Interface mutations in a minibinder against a Bacteroidota lipocalin-like domain-containing protein

Target, possibly a single domain of the protein: MKIKIILLTLCTTTFLACVRSPQIEETTVALKGTWQLLSATTLDKGKSTVIDFTKGNKRMIKIINDTHFAFLNHDLDTAKNSNDRFDAGGGRYKLAGNEYTEYLDFYKDKNWEGKTFNFKVSIHKDTLIQTGMEKVEAAGVDRVITEKYVRVKENLH

Starting binder, 89 residues: SEELLELLNYIEVLVFALKMGGIHIEIADEAVDLLDEAIDEAEDEASLERIRELIEELAEIFGEPETPEERRIFRRIERAARRLARRQQ

Computed backbone of the complex, before any changes:
Amino acid sequence: MKIKIILLTLCTTTFLACVRSPQIEETTVALKGTWQLLSATTLDKGKSTVIDFTKGNKRMIKIINDTHFAFLNHDLDTAKNSNDRFDAGGGRYKLAGNEYTEYLDFYKDKNWEGKTFNFKVSIHKDTLIQTGMEKVEAAGVDRVITEKYVRVKENLH
Amino acid sequence: SEELLELLNYIEVLVFALKMGGIHIEIADEAVDLLDEAIDEAEDEASLERIRELIEELAEIFGEPETPEERRIFRRIERAARRLARRQQ
Repeated sequence: MKIKIILLTLCTTTFLACVRSPQIEETTVALKGTWQLLSATTLDKGKSTVIDFTKGNKRMIKIINDTHFAFLNHDLDTAKNSNDRFDAGGGRYKLAGNEYTEYLDFYKDKNWEGKTFNFKVSIHKDTLIQTGMEKVEAAGVDRVITEKYVRVKENLH
Repeated sequence: SEELLELLNYIEVLVFALKMGGIHIEIADEAVDLLDEAIDEAEDEASLERIRELIEELAEIFGEPETPEERRIFRRIERAARRLARRQQ
């Protein structure tokens, strides 16, 4: 059932100046800091997977400074055969409003290293949500990933 | 308020994730939780209109629920819509 079309009587008021100022001033997204991953949700060809980092032996942090991001990830759930228990990477980033771009300059897997990933980000209280497409054909990855982080508070002074 | 603006911006990213990625129950539950908070805190018509648009986007995403959890989420969305309508009376 769909709507159709009504005849819109002309009610044009020139509120063009009242069109919201661009939200480009989302410079209030305070992305810098240390973040601990709480969960990662992926959707790949209709299959949804949720990884909960608050349980078990999984831990990932992401560190973002003025120019670069880095992540440190270890997964101790694998009992005996995985050399992938520790994983790390990083690179440059750009942030324009809520649009966060990662350039993965450093990573062990050459299919991933050198790729660019575009995300939307937002922070509410101390929670960061990051979501976007990851497509790395050589690694067989084509997914939407949503990551939820909590800010790590550091009182170093 | 600045706090409400942050809340609405965050909800928009959650809804964007659902639009891009499809149905995710945990993301949807969080989005509705936060919309309930936004409905209670909104004080002007512009904020109420943003909330309405977000609820409508969620309703479109979950409008044909197929699992019990999806039906539960849709009922939560419908309740939020009714709460918003009461705020606008």

The site lies mostly on the target's β-strands. Binder helix 1 lies across target K120, S122, H124, I129, T131 and V144, the following loop meets T41, L43 and S48, and helix 2 reaches T146 and K148. All structures and binding changes here are computed predictions, not measurements. Each step mutates the binder and is compared with the parent, the best design up to that point.

1. L7Y and V13K alter helix 1, where L7 rests on target H124 and V13 on target S122 and I129. Their predicted effect is to reduce binding greatly, and the parent stays. The variant cannot be placed reliably on the target. Burying a lysine against I129 may be costly, but the tyrosine could also contribute.

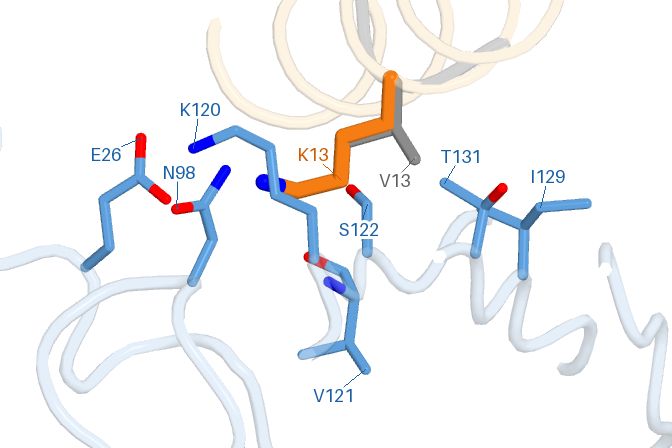
V13K laid onto the parent's pose near target S122 and I129, with the old side chain gray, the new one orange and target residues blue. These views use one predicted model apiece and draw its polar contacts as dashes; the discussion ignores those that don't recur across predictions.

2. M20N and G21I change neighbors in helix 1: M20 packs against target G132 and V144, while G21 only grazes L43 and V144. Against the parent, the pair likely loses on binding and is dropped. I21 gains packing on target T41, L43 and V144, but N20 makes little contact and binder I27 leaves target T146. The lost packing may outweigh the gain.

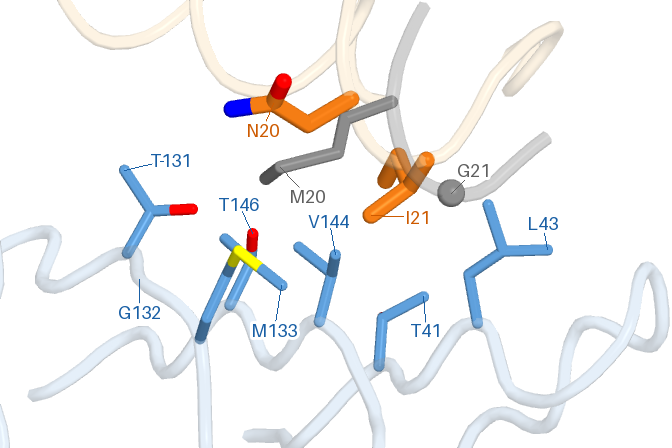
M20N and G21I near target T41, L43, G132 and V144.

3. E3R and Y10E both fall in helix 1. E3 has no stable contact, whereas Y10 makes a backbone hydrogen bond to target S122 and packs on S122, I123, H124, T127 and I129. Together they appear to disfavor predicted binding strongly and are discarded. No reliable pose emerges. Loss of the broad aromatic contact is the likelier cause, although it is not isolated.

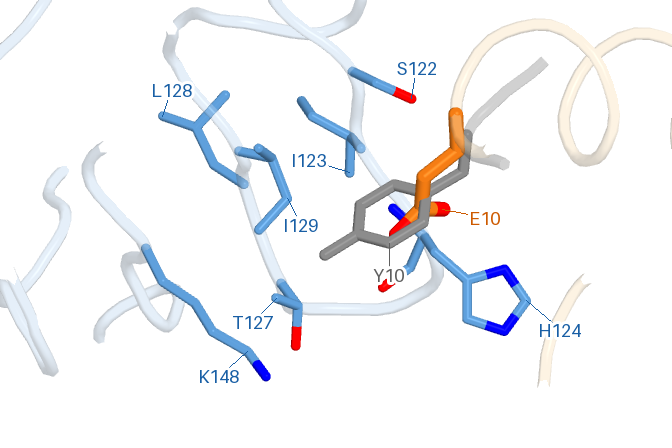
Y10E near target S122, H124, T127 and I129.

4. H24W enlarges a loop residue that packs on target T41 and L43 and hydrogen-bonds to S48. The binder is predicted to bind about as well as before, so the parent stays. W24 keeps the T41 contact and a bond to S48 while exchanging L43 for T146, apparently an even trade.

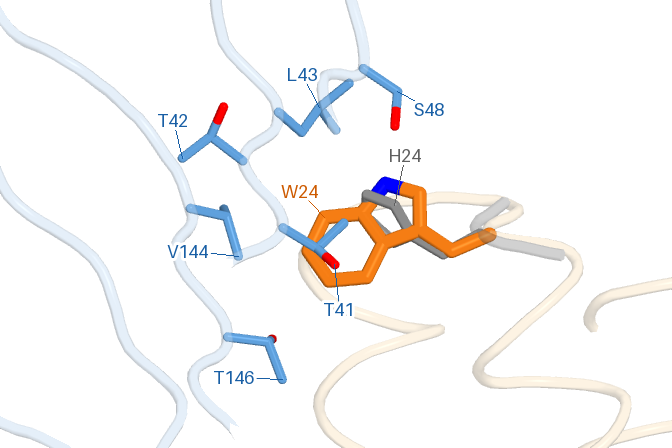
H24W near target T41, L43, S48 and T146.

5. F16W and M20I replace helix 1 residues that touch target K120 and T131 (F16) and G132 and V144 (M20). The pair is modelled as affinity-enhancing and enters the parent. W16 keeps the phenylalanine's contacts and reaches G132, while I20 holds V144. A larger ring beside a compact hydrophobic residue may cover the strands better, though neither mutation can be credited alone.

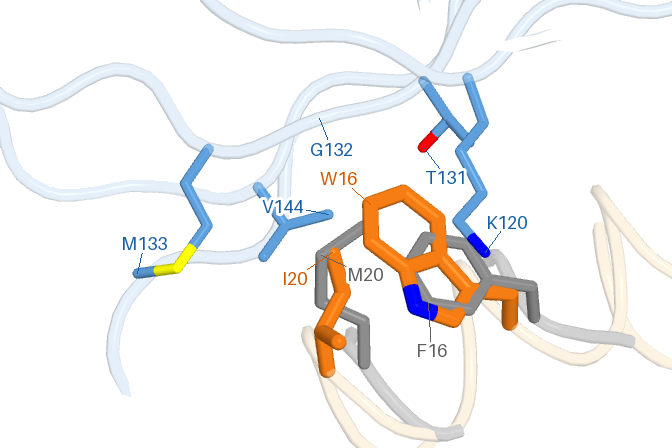
F16W and M20I near target K120, T131, G132 and V144.

6. H24V changes the loop histidine, which in this parent lies against target T41 and V50. Judged against the parent, it confers improved predicted binding and is carried forward. V24 packs on target L43 and S48. A small, branched, nonpolar side chain may settle here more easily than either ring, with no polar groups to satisfy.

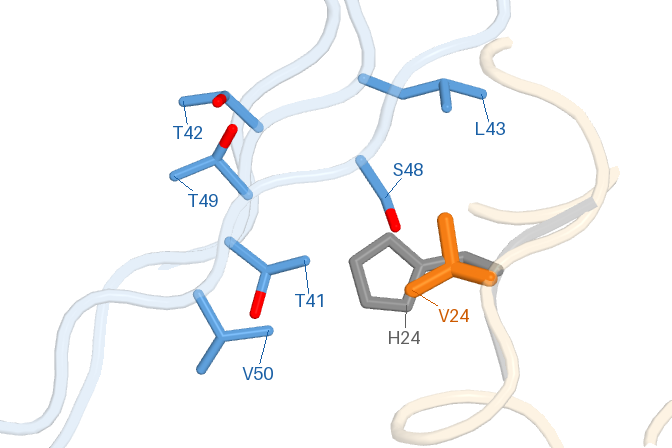
H24V near target T41, L43, S48 and V50.

7. I20H puts a polar ring in place of the helix 1 isoleucine resting on target V144. It does essentially nothing to computed binding, and I20 stays. The pose shifts, H20 only brushes target L43 and V144, and binder I27 loses target T146. These thinner contacts do not explain the tie.

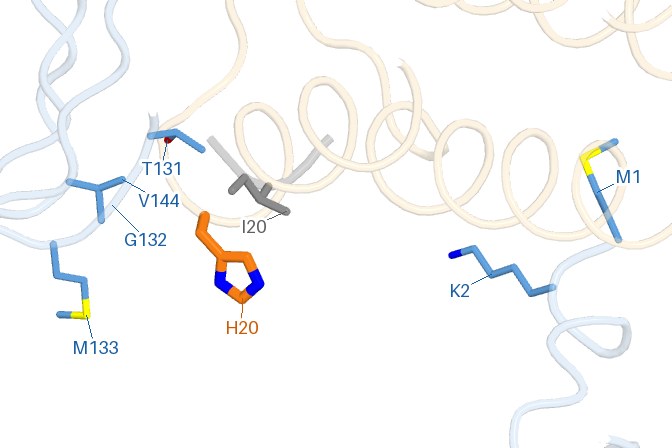
I20H near target T131, G132 and V144.

8. A17I enlarges the helix 1 alanine that sits on target T131. Against the parent, it is expected to lose heavily on binding and is dropped. The model finds no dependable bound arrangement. The helix probably lies too close to the sheet here to admit a branched side chain.

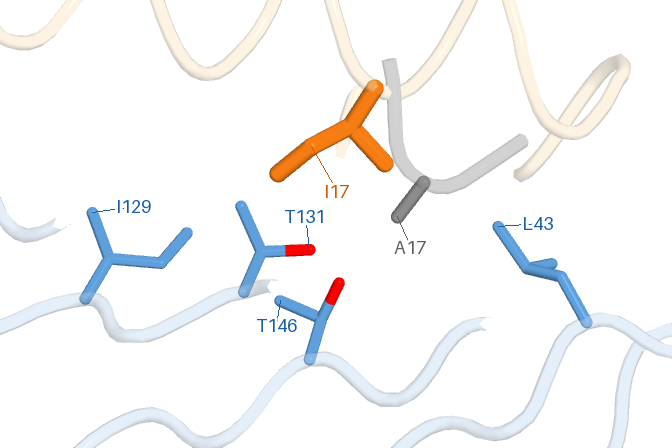
A17I near target I129, T131 and T146.

9. Y10R and L14S replace the helix 1 tyrosine spanning the target patch from S122 to I129 and the leucine on I129. Taken together, they appear to disfavor modelled binding strongly and are not kept. In a shifted pose, R10 hydrogen-bonds to target S122 and T127, and binder N9 to target N98 and V121, while S14 scarcely reaches I129. Binder V13, I27 and E30 lose target I129, T146 and K148, respectively. The new hydrogen bonds seem unable to replace that packing and salt bridge.

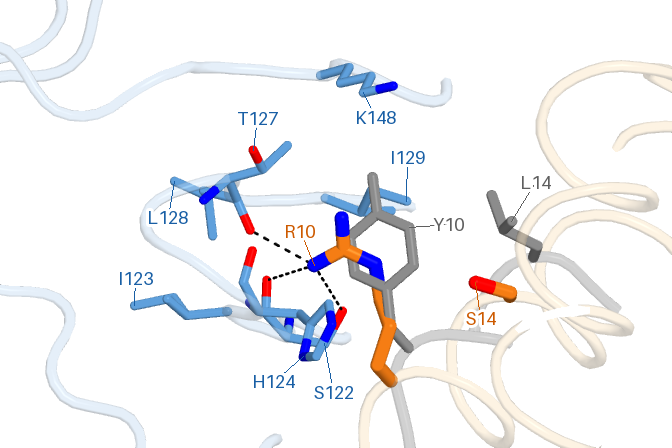
Y10R and L14S near target S122, H124, T127 and I129.

10. L14E and I27E introduce acids where L14 (helix 1) touches target I129 and I27 (helix 2) touches target T146. The binder ends up with better predicted binding and becomes the parent. E14 still packs on I129 and forms a salt bridge with target K148, while E27 hydrogen-bonds to target T41. The pose shifts, and binder A17 gains T146. Glutamate plausibly suits this mixed surface by offering both an aliphatic stem and a charged tip, but the two contributions are not separated.

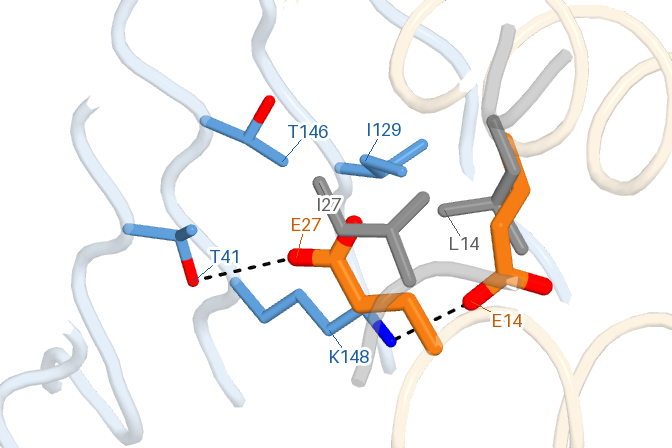
L14E and I27E near target T41, I129, T146 and K148.

11. A17M places a long, flexible side chain where alanine now meets target T131 and T146. It is computed to be strongly affinity-reducing, and A17 stays. M17 keeps both contacts and adds target T41, and binder W16 regains target T131 and G132. The contacts do not account for the loss, though crowding would fit both this result and A17I.

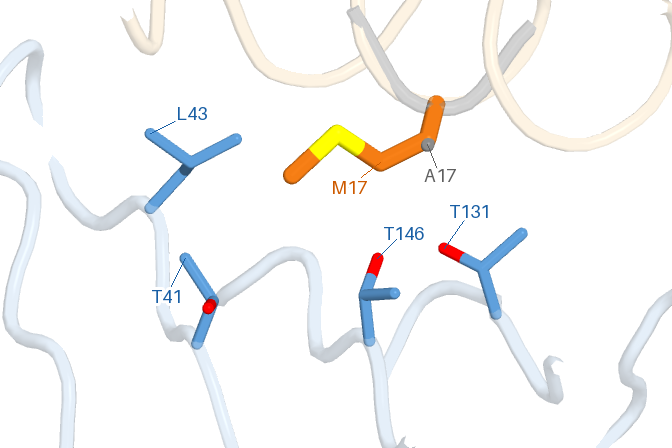
A17M near target T41, T131 and T146, with the parent laid onto the new pose.

12. N9D adds a charge at a helix 1 position that only skims target I24, E26 and S122. Judged against the parent, it confers no clear change in predicted binding and is not adopted. D9 remains marginally in touch with S122, suggesting a peripheral position.

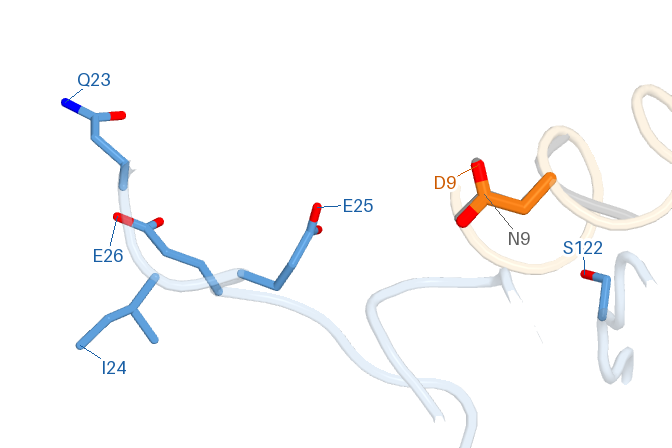
N9D near target I24, E26 and S122.

13. I20A and V24G trim the helix 1 residue on target T131 and V144 and the loop residue now on target T41. Their computed effect is to reduce binding, so the parent stands. A20 hardly reaches target L43 and V144, and G24 has no lasting contact. The pose shifts and binder A17 loses target T146, although binder W16 and I23 gain packing. Lost nonpolar surface, a looser loop or both may be responsible.

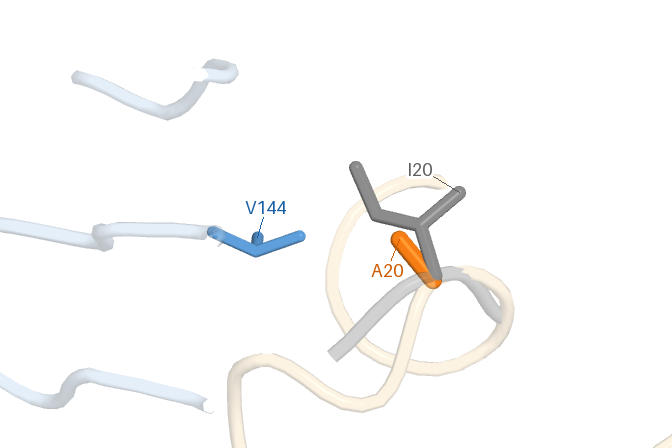
I20A near target V144, with the parent laid onto the new pose.

14. A17E brings a charge to the alanine position facing target T131 and T146. It likely loses to the parent on binding, by a wide modelled margin, and is discarded. E17 touches the same threonines but gains no salt bridge. As with isoleucine and methionine, size is the probable problem, perhaps compounded by burial of the carboxylate.

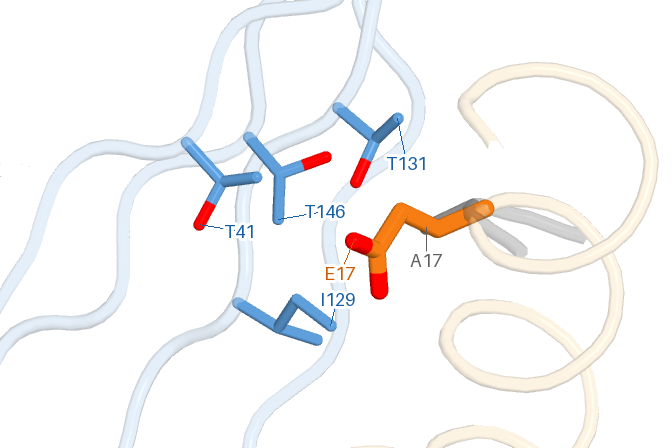
A17E near target T41, I129, T131 and T146.

15. E3L and Y10V alter helix 1, where E3 lightly touches target H124 and K125 and Y10 covers the patch from S122 to I129. Together they appear to disfavor computed binding strongly and are dropped. No trustworthy pose results. Valine is hydrophobic but probably too short to stand in for the ring, though an effect of E3L cannot be excluded.

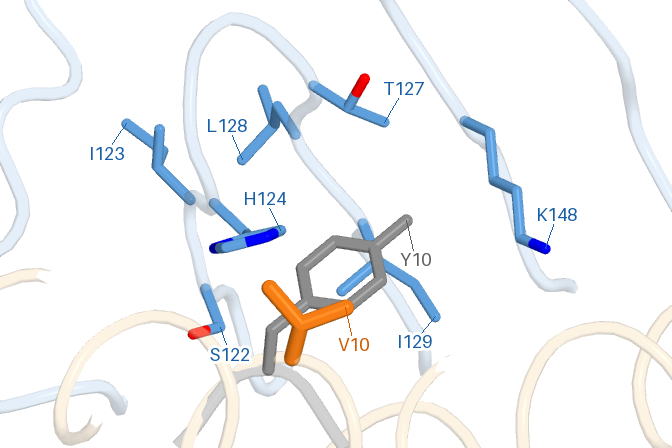
Y10V laid onto the parent's pose near target S122, H124, T127 and I129.

16. K19R exchanges basic residues at a helix 1 position with no persistent target contact. The binder is expected to bind about as well as before, and K19 stays. R19 likewise holds no contact, which probably explains the tie.

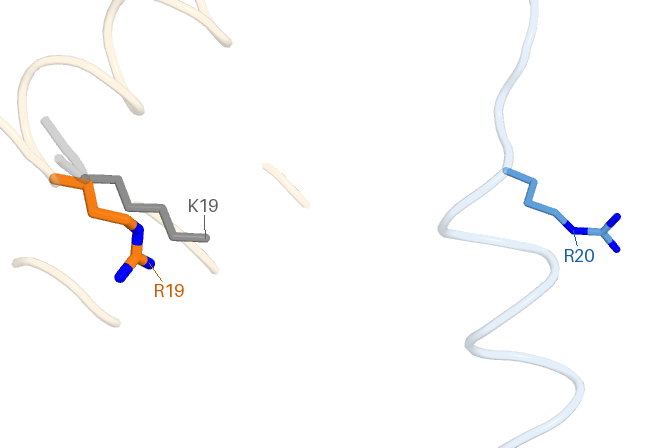
K19R with target R20.

The best design overall comes from step 10 and carries L14E, F16W, M20I, H24V and I27E. It is predicted to bind far better than the starting binder, with a confidently modelled interface.

Final binder: SEELLELLNYIEVEVWALKIGGIVIEEADEAVDLLDEAIDEAEDEASLERIRELIEELAEIFGEPETPEERRIFRRIERAARRLARRQQ

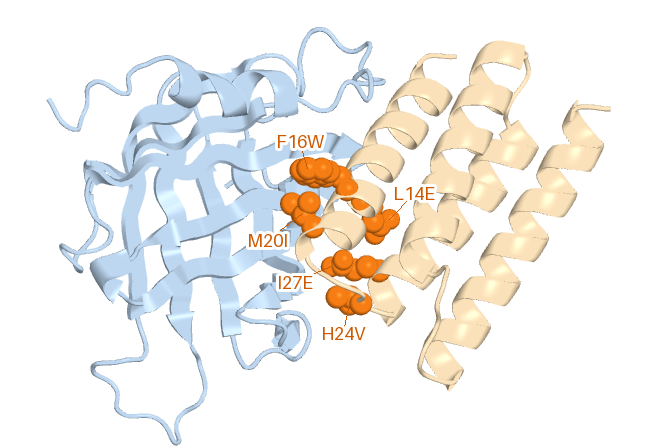
The final complex, with the target pale blue, the binder pale orange and side chains that differ from the start as orange spheres.

For this target, the predictions favor a helix lying close against the strands, with tyrosine at binder position 10 spread over target S122, I123, H124, T127 and I129, and alanine at 17 against T131 and T146. Nonpolar binder residues surround this pair: L7 on target H124, V13 on S122 and I129, W16 on K120, I20 on T131 and V144, and a compact V24 on T41. Acids are favored beside the target's polar groups, with binder E14 and E30 pairing with K148 and E27 bonding to T41. The support for W16 with I20, and for E14 with E27, comes only from paired mutations, and position 20 also tolerates histidine.

The predictions argue most clearly against enlarging position 17, even when contacts increase. They also disfavor every variant lacking Y10, the one with lysine at 13, N20 combined with I21, and trimming 20 and 24 together, all of which are double mutants. Conservative changes at peripheral positions 9 and 19 offer no predicted gain.